# Side-chain swaps in a minibinder against WrbA

The target is the bacterial multimeric flavodoxin WrbA.

Target sequence: MKITIIHGQNHQGSTYHLAHMIADRTGGEITEFFLPKDFEGICVGCTTCILRDEHKCPHYDRLEPVTKALDEADVIILASPVYVYHCTGQMKMLLDHYGYRWMIHRPRQAMFTKQAVCVSTAAGAGTASTNKDMADSLFFCGVPKIYKYGINIHSMS

Starting binder sequence: PSIRMTSYEEILENPGRDSKKAQYRRGKREWQKQVKKHQGSTDPLTQMRVADARANIELLNQQ

Computed backbone of the complex, before any changes:
């Protein structure tokens, strides 16, 4: 069994540890990426992936290792801290590259077998909207079963 | 502060234990649940989700 974890930040904070609690108890081979360290590329809406094919994306060579790991996974974990009520910009940056799967109704059927977990942590509020961002991206990419876990963490007084 | 999760057995449905056939059947059932729950909605965004779920069911039926 294969688990792919996408981290919406470089450092190993509370969201990282929560994702690993889930992954370690599930078992299997873990592949993980930290954003933006392991992928950086802003989708500017050139539509090449839609009008020609996904291999023509200007970011294809850098994106392909992440895409392959997502497509091969049995379990996908998207882990992002809450930034201004949403996932991190670098998580959204990655997810923007998969719009072609939805916009032309060409989901990969390998996604239909997957389960996914969206994980977020916040100092106050925003885990629901953050997890919704990530879950909607996975749903429209063809993932049928998506779990959402948000945890609010306050500094102790 | 530390983060603890007390039960992981309820997070995922039979991870690593299902055949590929069973995994596709699970996916199809989840899409069918989306259609059943939302097909009567007048909200355009909800209807987009229903349309995608129906398209995915059709792809599985062609196998």
């Amino acid at each position: 069994m294969k688990i792919t974890i996408i981290h919406g930040q470089n450092h190993q904070g509370s969201t990282y540890h929560l994702a690993h609690m889930i992954a370690d108890r599930t078992g299997g081979e873990i592949t993980e990426f930290f954003l933006p360290k392991d992928f950086e590329g802003i989708c500017v809406g050139c539509t090449t992936c839609i009008l020609r094919d996904e291999h023509k994306c200007p970011h294809y060579d850098r994106l392909e290792p992440v895409t392959k790991a997502l497509d091969e996974a049995d379990v996908i974990i998207l882990a992002s801290p809450v930034y201004v009520y949403h996932c991190t910009g670098q998580m959204k940056m990655l997810l923007d590259h998969y719009g072609y799967r939805w916009m032309i109704h060409r989901p990969r059927q390998a996604m239909f077998t997957k389960q996914a977990v969206c994980v977020s942590t916040a100092a106050g509020a925003g885990t629901a909207s953050t997890n919704k961002d990530m879950a909607d991206s996975l749903f429209f990419c063809g993932v049928p079963k998506i779990y959402k876990y948000g945890i609010n963490i306050h500094s102790m007084s | 502060p530390s983060i603890r999760m007390t039960s992981y057995e309820e997070i995922l449905e039979n991870p690593g234990r299902d055949s590929k056939k069973a995994q596709y059947r699970r996916g199809k059932r989840e899409w069918q649940k989306q259609v059943k729950k939302h097909q009567g909605s007048t909200d355009p965004l909800t209807q987009m989700r229903v349309a995608d779920a129906r398209a995915n069911i059709e792809l599985l039926n062609q196998q």

Every structure and binding outcome here is a computed prediction, and none has been measured.

## Helix 1 and its partners across the interface

The first mutant combines P15→I, in the loop after helix 1, with R26→T in helix 2. The pair is predicted to be harmless, leaving it level with the parent, the best design so far. I15 trades proline's contact with target T26 for target V75, Q115, V117 and Y147, while T26 on the binder loses arginine's hold on target Q115 and the T113 backbone. Gain and loss may cancel. Only helpful mutants replace the parent, so neither swap is kept.

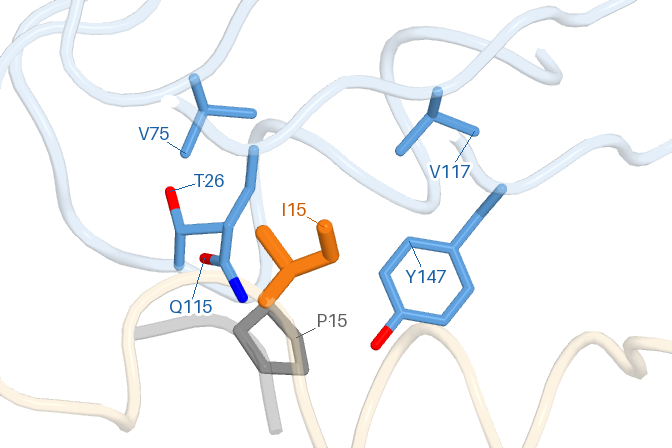
P15→I near target T26, V75, Q115, V117 and Y147, with the old binder laid onto the new pose, the old side chain gray, the new one orange and target residues blue. Here and below, any dashes link polar atoms that lie close in one sampled model; only those that persist from model to model count as bonds in the text.

Together, M5→I, L12→I and W31→Y are predicted to be harmless. In the N-terminal loop, I5 keeps target Y149 but no longer reaches L18 or I22. I12 exchanges target Y147 for V117. In helix 2, Y31 still lies against target F112, F139 and P144, and hydrogen-bonds to the G142 backbone. Each swap preserves hydrophobic or aromatic character, which probably limits the disturbance.

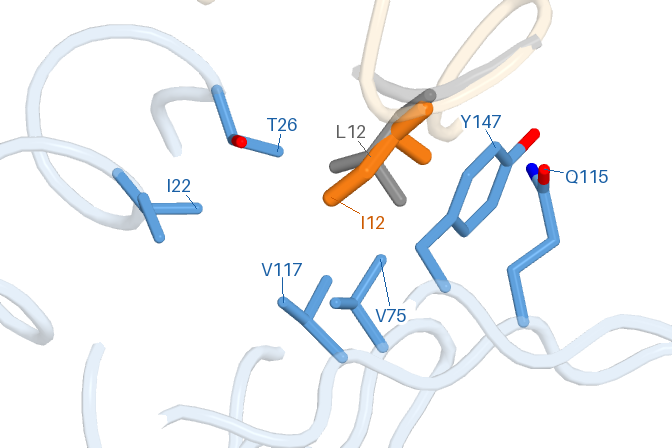
L12→I among target I22, T26, V75, Q115, V117 and Y147.

A mutant carrying I3→A, L12→E and R49→E is predicted to be very harmful. It cannot be placed reliably, so only the old contacts offer clues. I3 touches target I153, L12 occupies a partly hydrophobic patch around target V75 and Y147, and R49 in helix 3 forms a salt bridge with target D136. Glutamate could bury a charge at 12 and repel D136 at 49, but the effects cannot be separated.

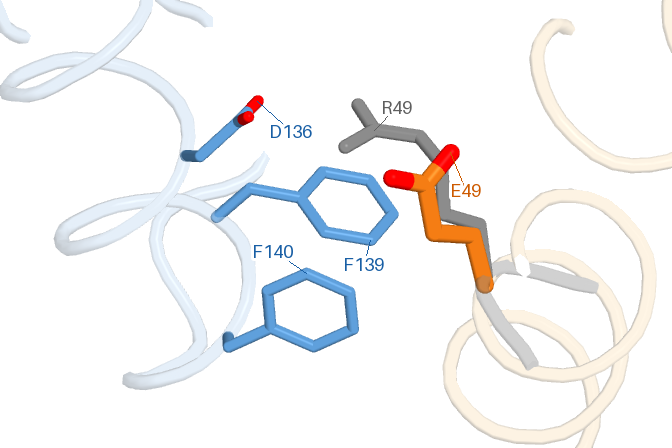
R49→E near target D136, F139 and F140, with the mutant laid onto the parent's pose.

The combination E10→D, I11→V and R26→E is predicted to be harmful, and its binding mode is uncertain. In the parent, E10 grazes target Y147, I11 rests on target I22 and Y149, and R26 hydrogen-bonds to the target's T113 backbone. Shorter side chains may loosen helix 1, and glutamate cannot donate a hydrogen bond as arginine does.

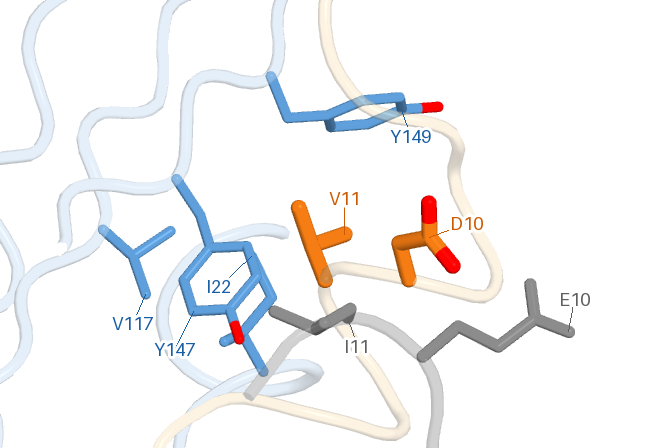
I11→V and E10→D beside target I22, V117, Y147 and Y149.

Pairing I11→V with W31→Y is predicted to be harmless. V11 gives up contact with target I22 and Y149, but its backbone hydrogen-bonds to target Y147. Y31 again preserves most of tryptophan's packing. Since valine is tolerated here, suspicion in the previous mutant moves toward R26→E, E10→D or the combination.

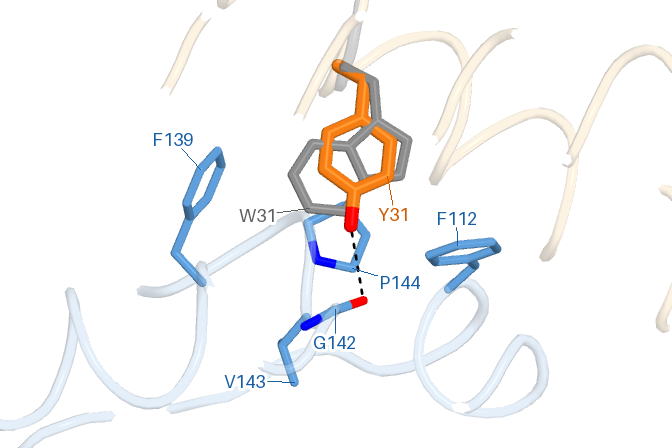
W31→Y against target F112, F139, G142, V143 and P144.

## Helix 3 and the chain ends

On its own, L59→H is predicted to be harmless. Leucine, near the end of helix 3, leans on target F112. Histidine keeps that contact and adds a hydrogen bond to target Q109, while binder M5 loses target Y149 elsewhere. With both an aromatic and a polar neighbor, this position seems to accept either kind of side chain.

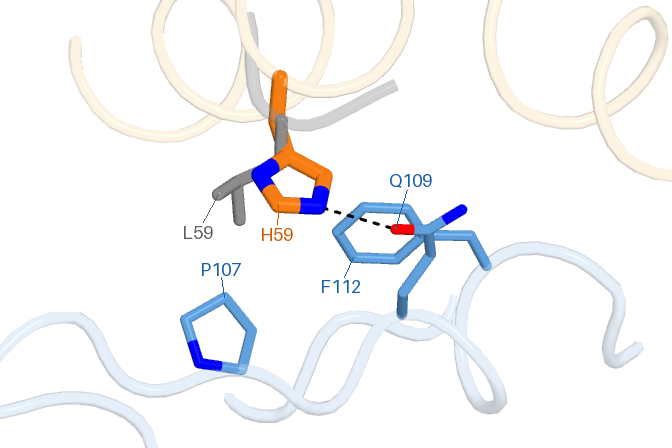
L59→H beside target P107, Q109 and F112.

The swap D52→N, midway along helix 3, is predicted to be helpful. Asparagine stays against target F140 but drops aspartate's hydrogen bond to target W102. Elsewhere, the binder's L12 backbone bonds to target Y147 and L59 reaches target H105. The two side chains are nearly the same shape, so the likely benefit is removing a charge from an aromatic surface, where shedding water is costly. This mutant becomes the parent.

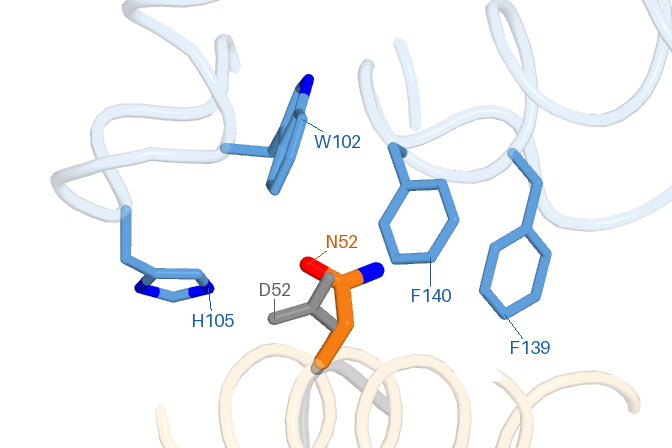
D52→N among target W102, H105, F139 and F140.

At the C-terminus, Q63→L is predicted to be harmful. Glutamine hydrogen-bonds to target Q109, whereas leucine can only rest against it. Far away, the backbones of binder L12 and E13 also lose their bonds to target Y147. The cost in this parent could therefore come from either the local bond or the seating of helix 1.

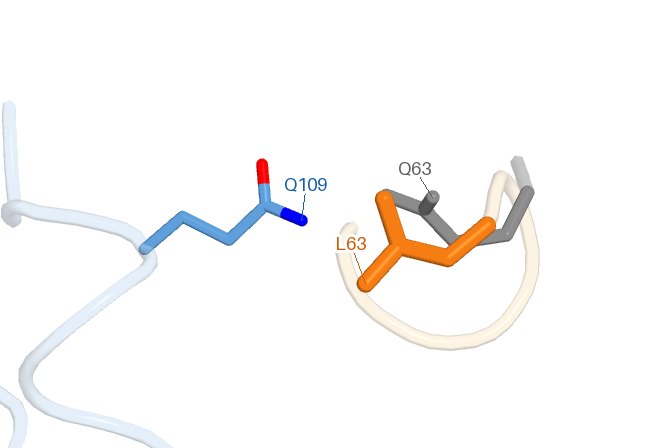
Q63→L next to target Q109.

With S2→T and L60→R, the mutant is predicted to be very harmful, and no trustworthy pose emerges. S2 has no consistent partner in the parent, while L60 helps cover target F112. Putting a long, charged side chain at that hydrophobic contact is the more plausible cause, although neither swap is tested alone.

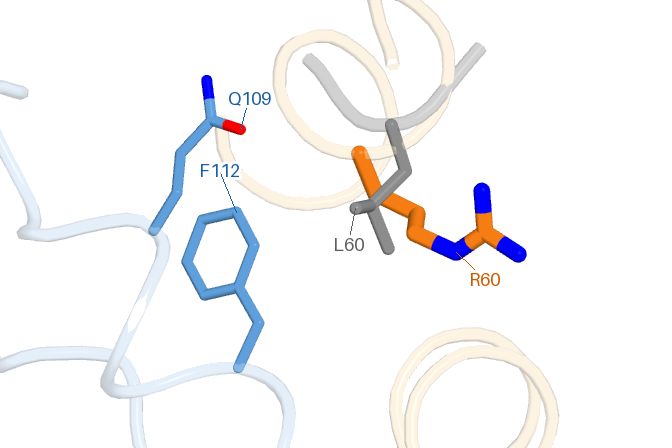
L60→R beside target Q109 and F112.

## The face formed by helices 2 and 3

Making G16→S and E30→K together is predicted to be strongly harmful. The mutant's placement is unresolved. In the parent, loop residue G16 only brushes target M1, but E30 lies against target P144 and forms a salt bridge with K145. Lysine would turn that attraction into repulsion, and losing glycine might also strain the loop.

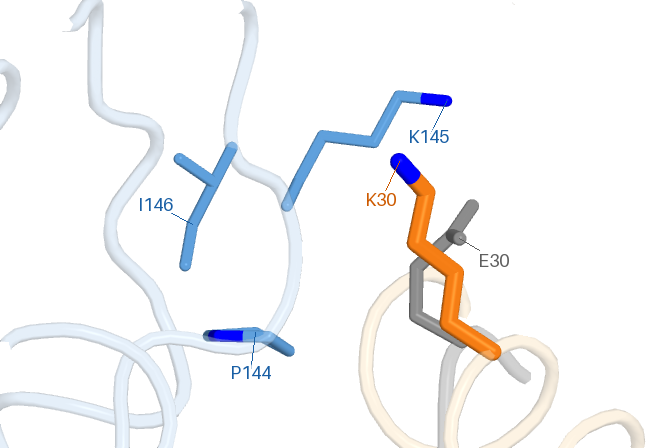
E30→K near target P144, K145 and I146, with the mutant laid onto the parent's pose.

The single swap N56→V in helix 3 is predicted to be very harmful. Valine retains contact with target F112 but cannot make asparagine's hydrogen bond to target H105. Binder W31 picks up contacts, while L12 loses target Q115, V117 and its bond to Y147. The missing amide and valine's branched shape, which suits helices poorly, may together unsettle the binder.

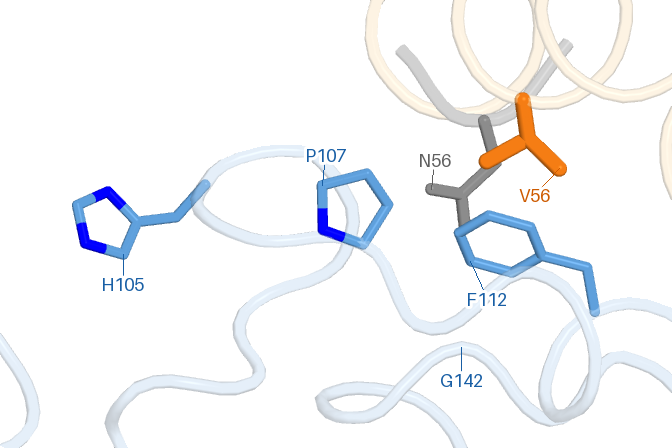
N56→V among target H105, P107, F112 and G142.

The mutant with I3→D, R26→Y and Q63→L is predicted to be helpful. The binder shifts on the target. Y26 leaves arginine's partners, target T113 and Q115, to lie along P144 and K145. D3 gives up isoleucine's contact with target I151 and only skims K148, while L63 rests on target Q109 without a hydrogen bond. Binder P1, S2 and M5 now engage target F139, K148 and T127, respectively.

All three swaps enter the parent, and none can take sole credit. Since Q63→L alone is predicted to be harmful, its cost may be outweighed here or may depend on the pose.

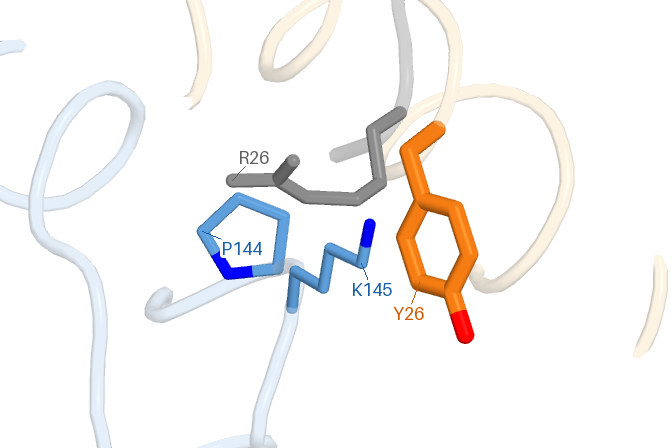
R26→Y beside target P144 and K145, with the old binder laid onto the new pose.

In this parent, W31→M is predicted to be harmless. Tryptophan spans target F112, F139, G142 and P144, of which methionine keeps only G142. Binder N52 and N56 gain contacts with target H105 as A51 loses its own. The contacts do not readily explain why so much lost packing costs so little. W31 stays.

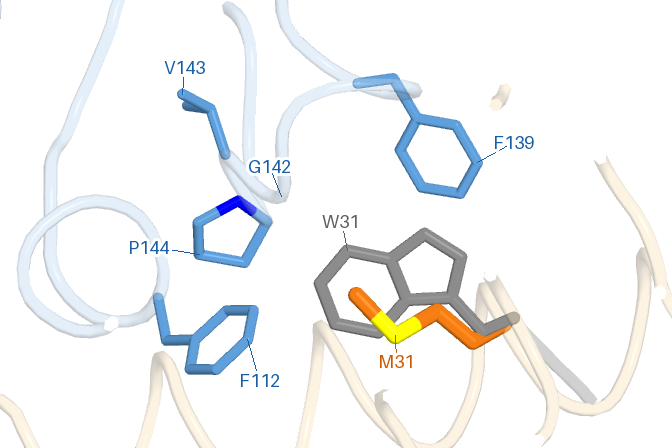
W31→M against target F112, F139, G142, V143 and P144.

## The N-terminal loop and the starts of the helices

Combining S2→E, R4→W and R49→A is predicted to be severely harmful. W4 finds target T127 and G150, where arginine only grazed K148. However, E2 loses the backbone bond to target K148, and binder P1 and M5 lose contacts too. A49 keeps target W102 but no longer reaches F140. Either the disturbed loop or the shortened helix 3 side chain could outweigh the new aromatic contact.

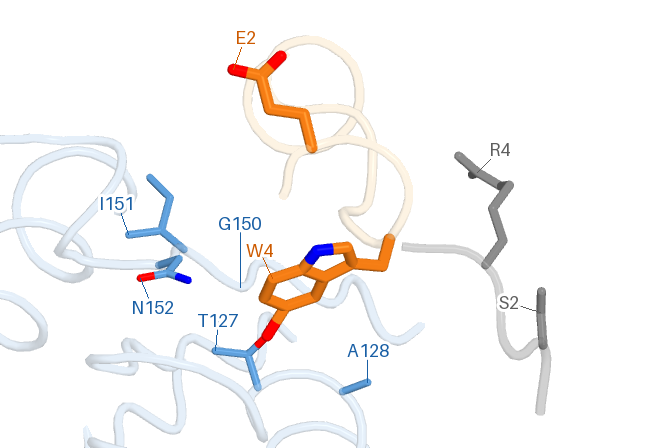
R4→W and S2→E near target T127, A128, G150, I151 and N152, with the old binder laid onto the new pose.

The pair K20→Q and L45→H is predicted to be very harmful. In helix 2, Q20 touches target T113 just as lysine does, but H45 in helix 3 loses leucine's contact with target W102. That hydrophobic loss is the clearest local suspect. The salt bridge from binder E13 to target R25 also disappears, so the damage may be more widespread.

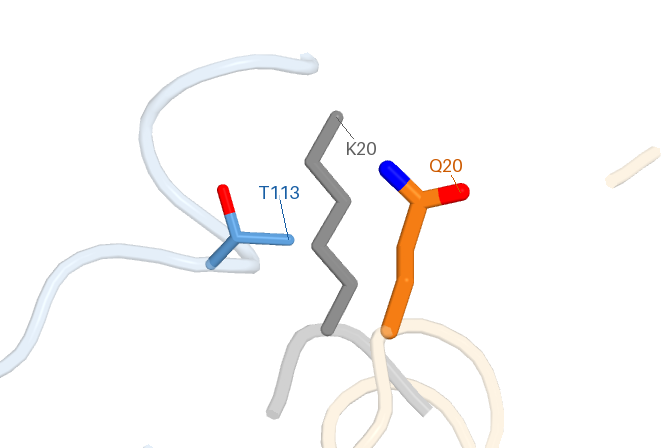
K20→Q next to target T113.

## Around the target's phenylalanines

Within helix 2, G27→Y is predicted to be highly harmful, with no dependable model of the complex. Glycine makes only glancing contact with target P144. Such light contact can mean that a helix passes close to the target with little space to spare, and a tyrosine ring probably does not fit.

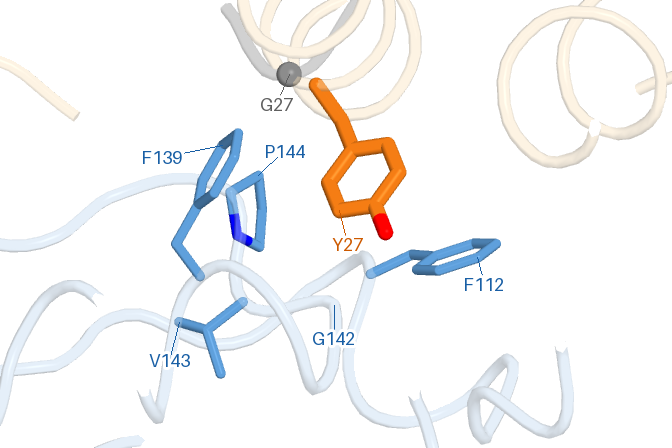
G27→Y facing target F112, F139, G142, V143 and P144.

Together, Q34→Y and L59→V are predicted to be helpful. In helix 2, Y34 meets target F140, whereas glutamine touches F139. V59 keeps leucine's partners, target P107, Q109 and F112, and binder M5 loses target T127. The new pairing of aromatic rings is an appealing explanation, though a better fit of valine cannot be excluded. Both swaps pass into the parent.

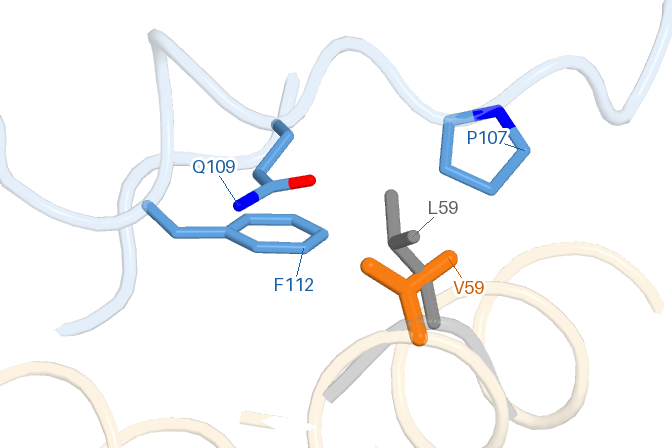
L59→V beside target P107, Q109 and F112.

The swap G27→L is predicted to be very harmful. Where glycine just reaches target P144, leucine contacts F112, F139, G142 and P144. But binder W31 loses target F112 and G142 and now touches F140, and binder D18 loses its salt bridge to target K145. Leucine appears to compete for space that W31 already uses, consistent with the tyrosine result. Glycine stays.

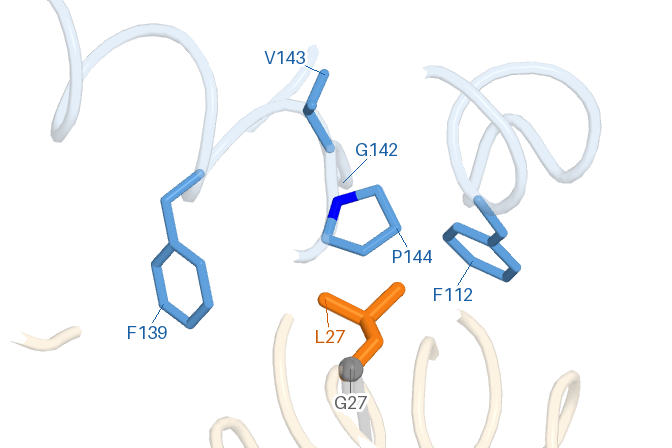
G27→L facing target F112, F139, G142, V143 and P144.

## The whole interface

The best design carries I3→D, R26→Y, Q34→Y, D52→N, L59→V and Q63→L. Together these swaps are predicted to be very helpful relative to the start, and the interface is modelled with confidence.

Final binder sequence: PSDRMTSYEEILENPGRDSKKAQYRYGKREWQKYVKKHQGSTDPLTQMRVANARANIEVLNQL

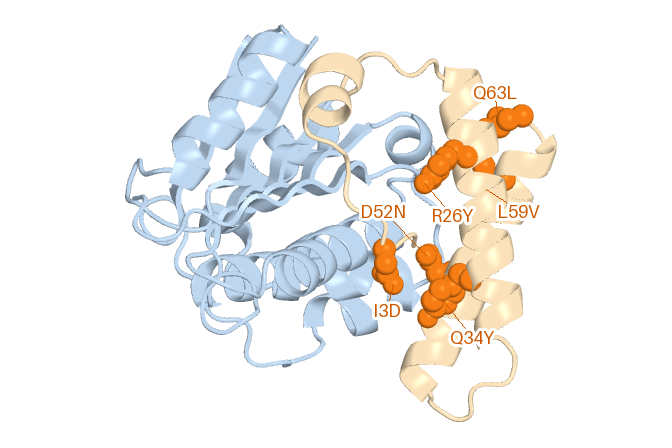
The whole final complex, with the target pale blue, the binder pale orange and side chains that differ from the start shown as orange spheres.

The predictions favor a binder that covers two largely hydrophobic regions of WrbA. On one, binder I11, L12 and P15 supply nonpolar side chains for the surface around target I22, V117, Y147 and Y149, where conservative swaps are tolerated. Salt bridges from binder E13 and D18 to target R25 and K145 flank this patch, and the N-terminal loop hydrogen-bonds to target K148.

On the other, target W102, F112, F139 and F140 are met by binder aromatics at 31 and 34, leucines at 45 and 60, and the long arginine at 49. The support for 34, 45, 49 and 60, as for tyrosine at 26, comes from combined swaps. Single swaps give firmer guidance, favoring glycine at 27, neutral asparagine over aspartate at 52, and asparagine over valine at 56. Positions 31 and 59 are more forgiving.

The predictions argue against bulk at 27 and, less directly, against charges at 12 or 60, histidine at 45, and charge reversals at 26, 30 or 49. They favor side chains that match the local surface while leaving their neighbors' contacts intact.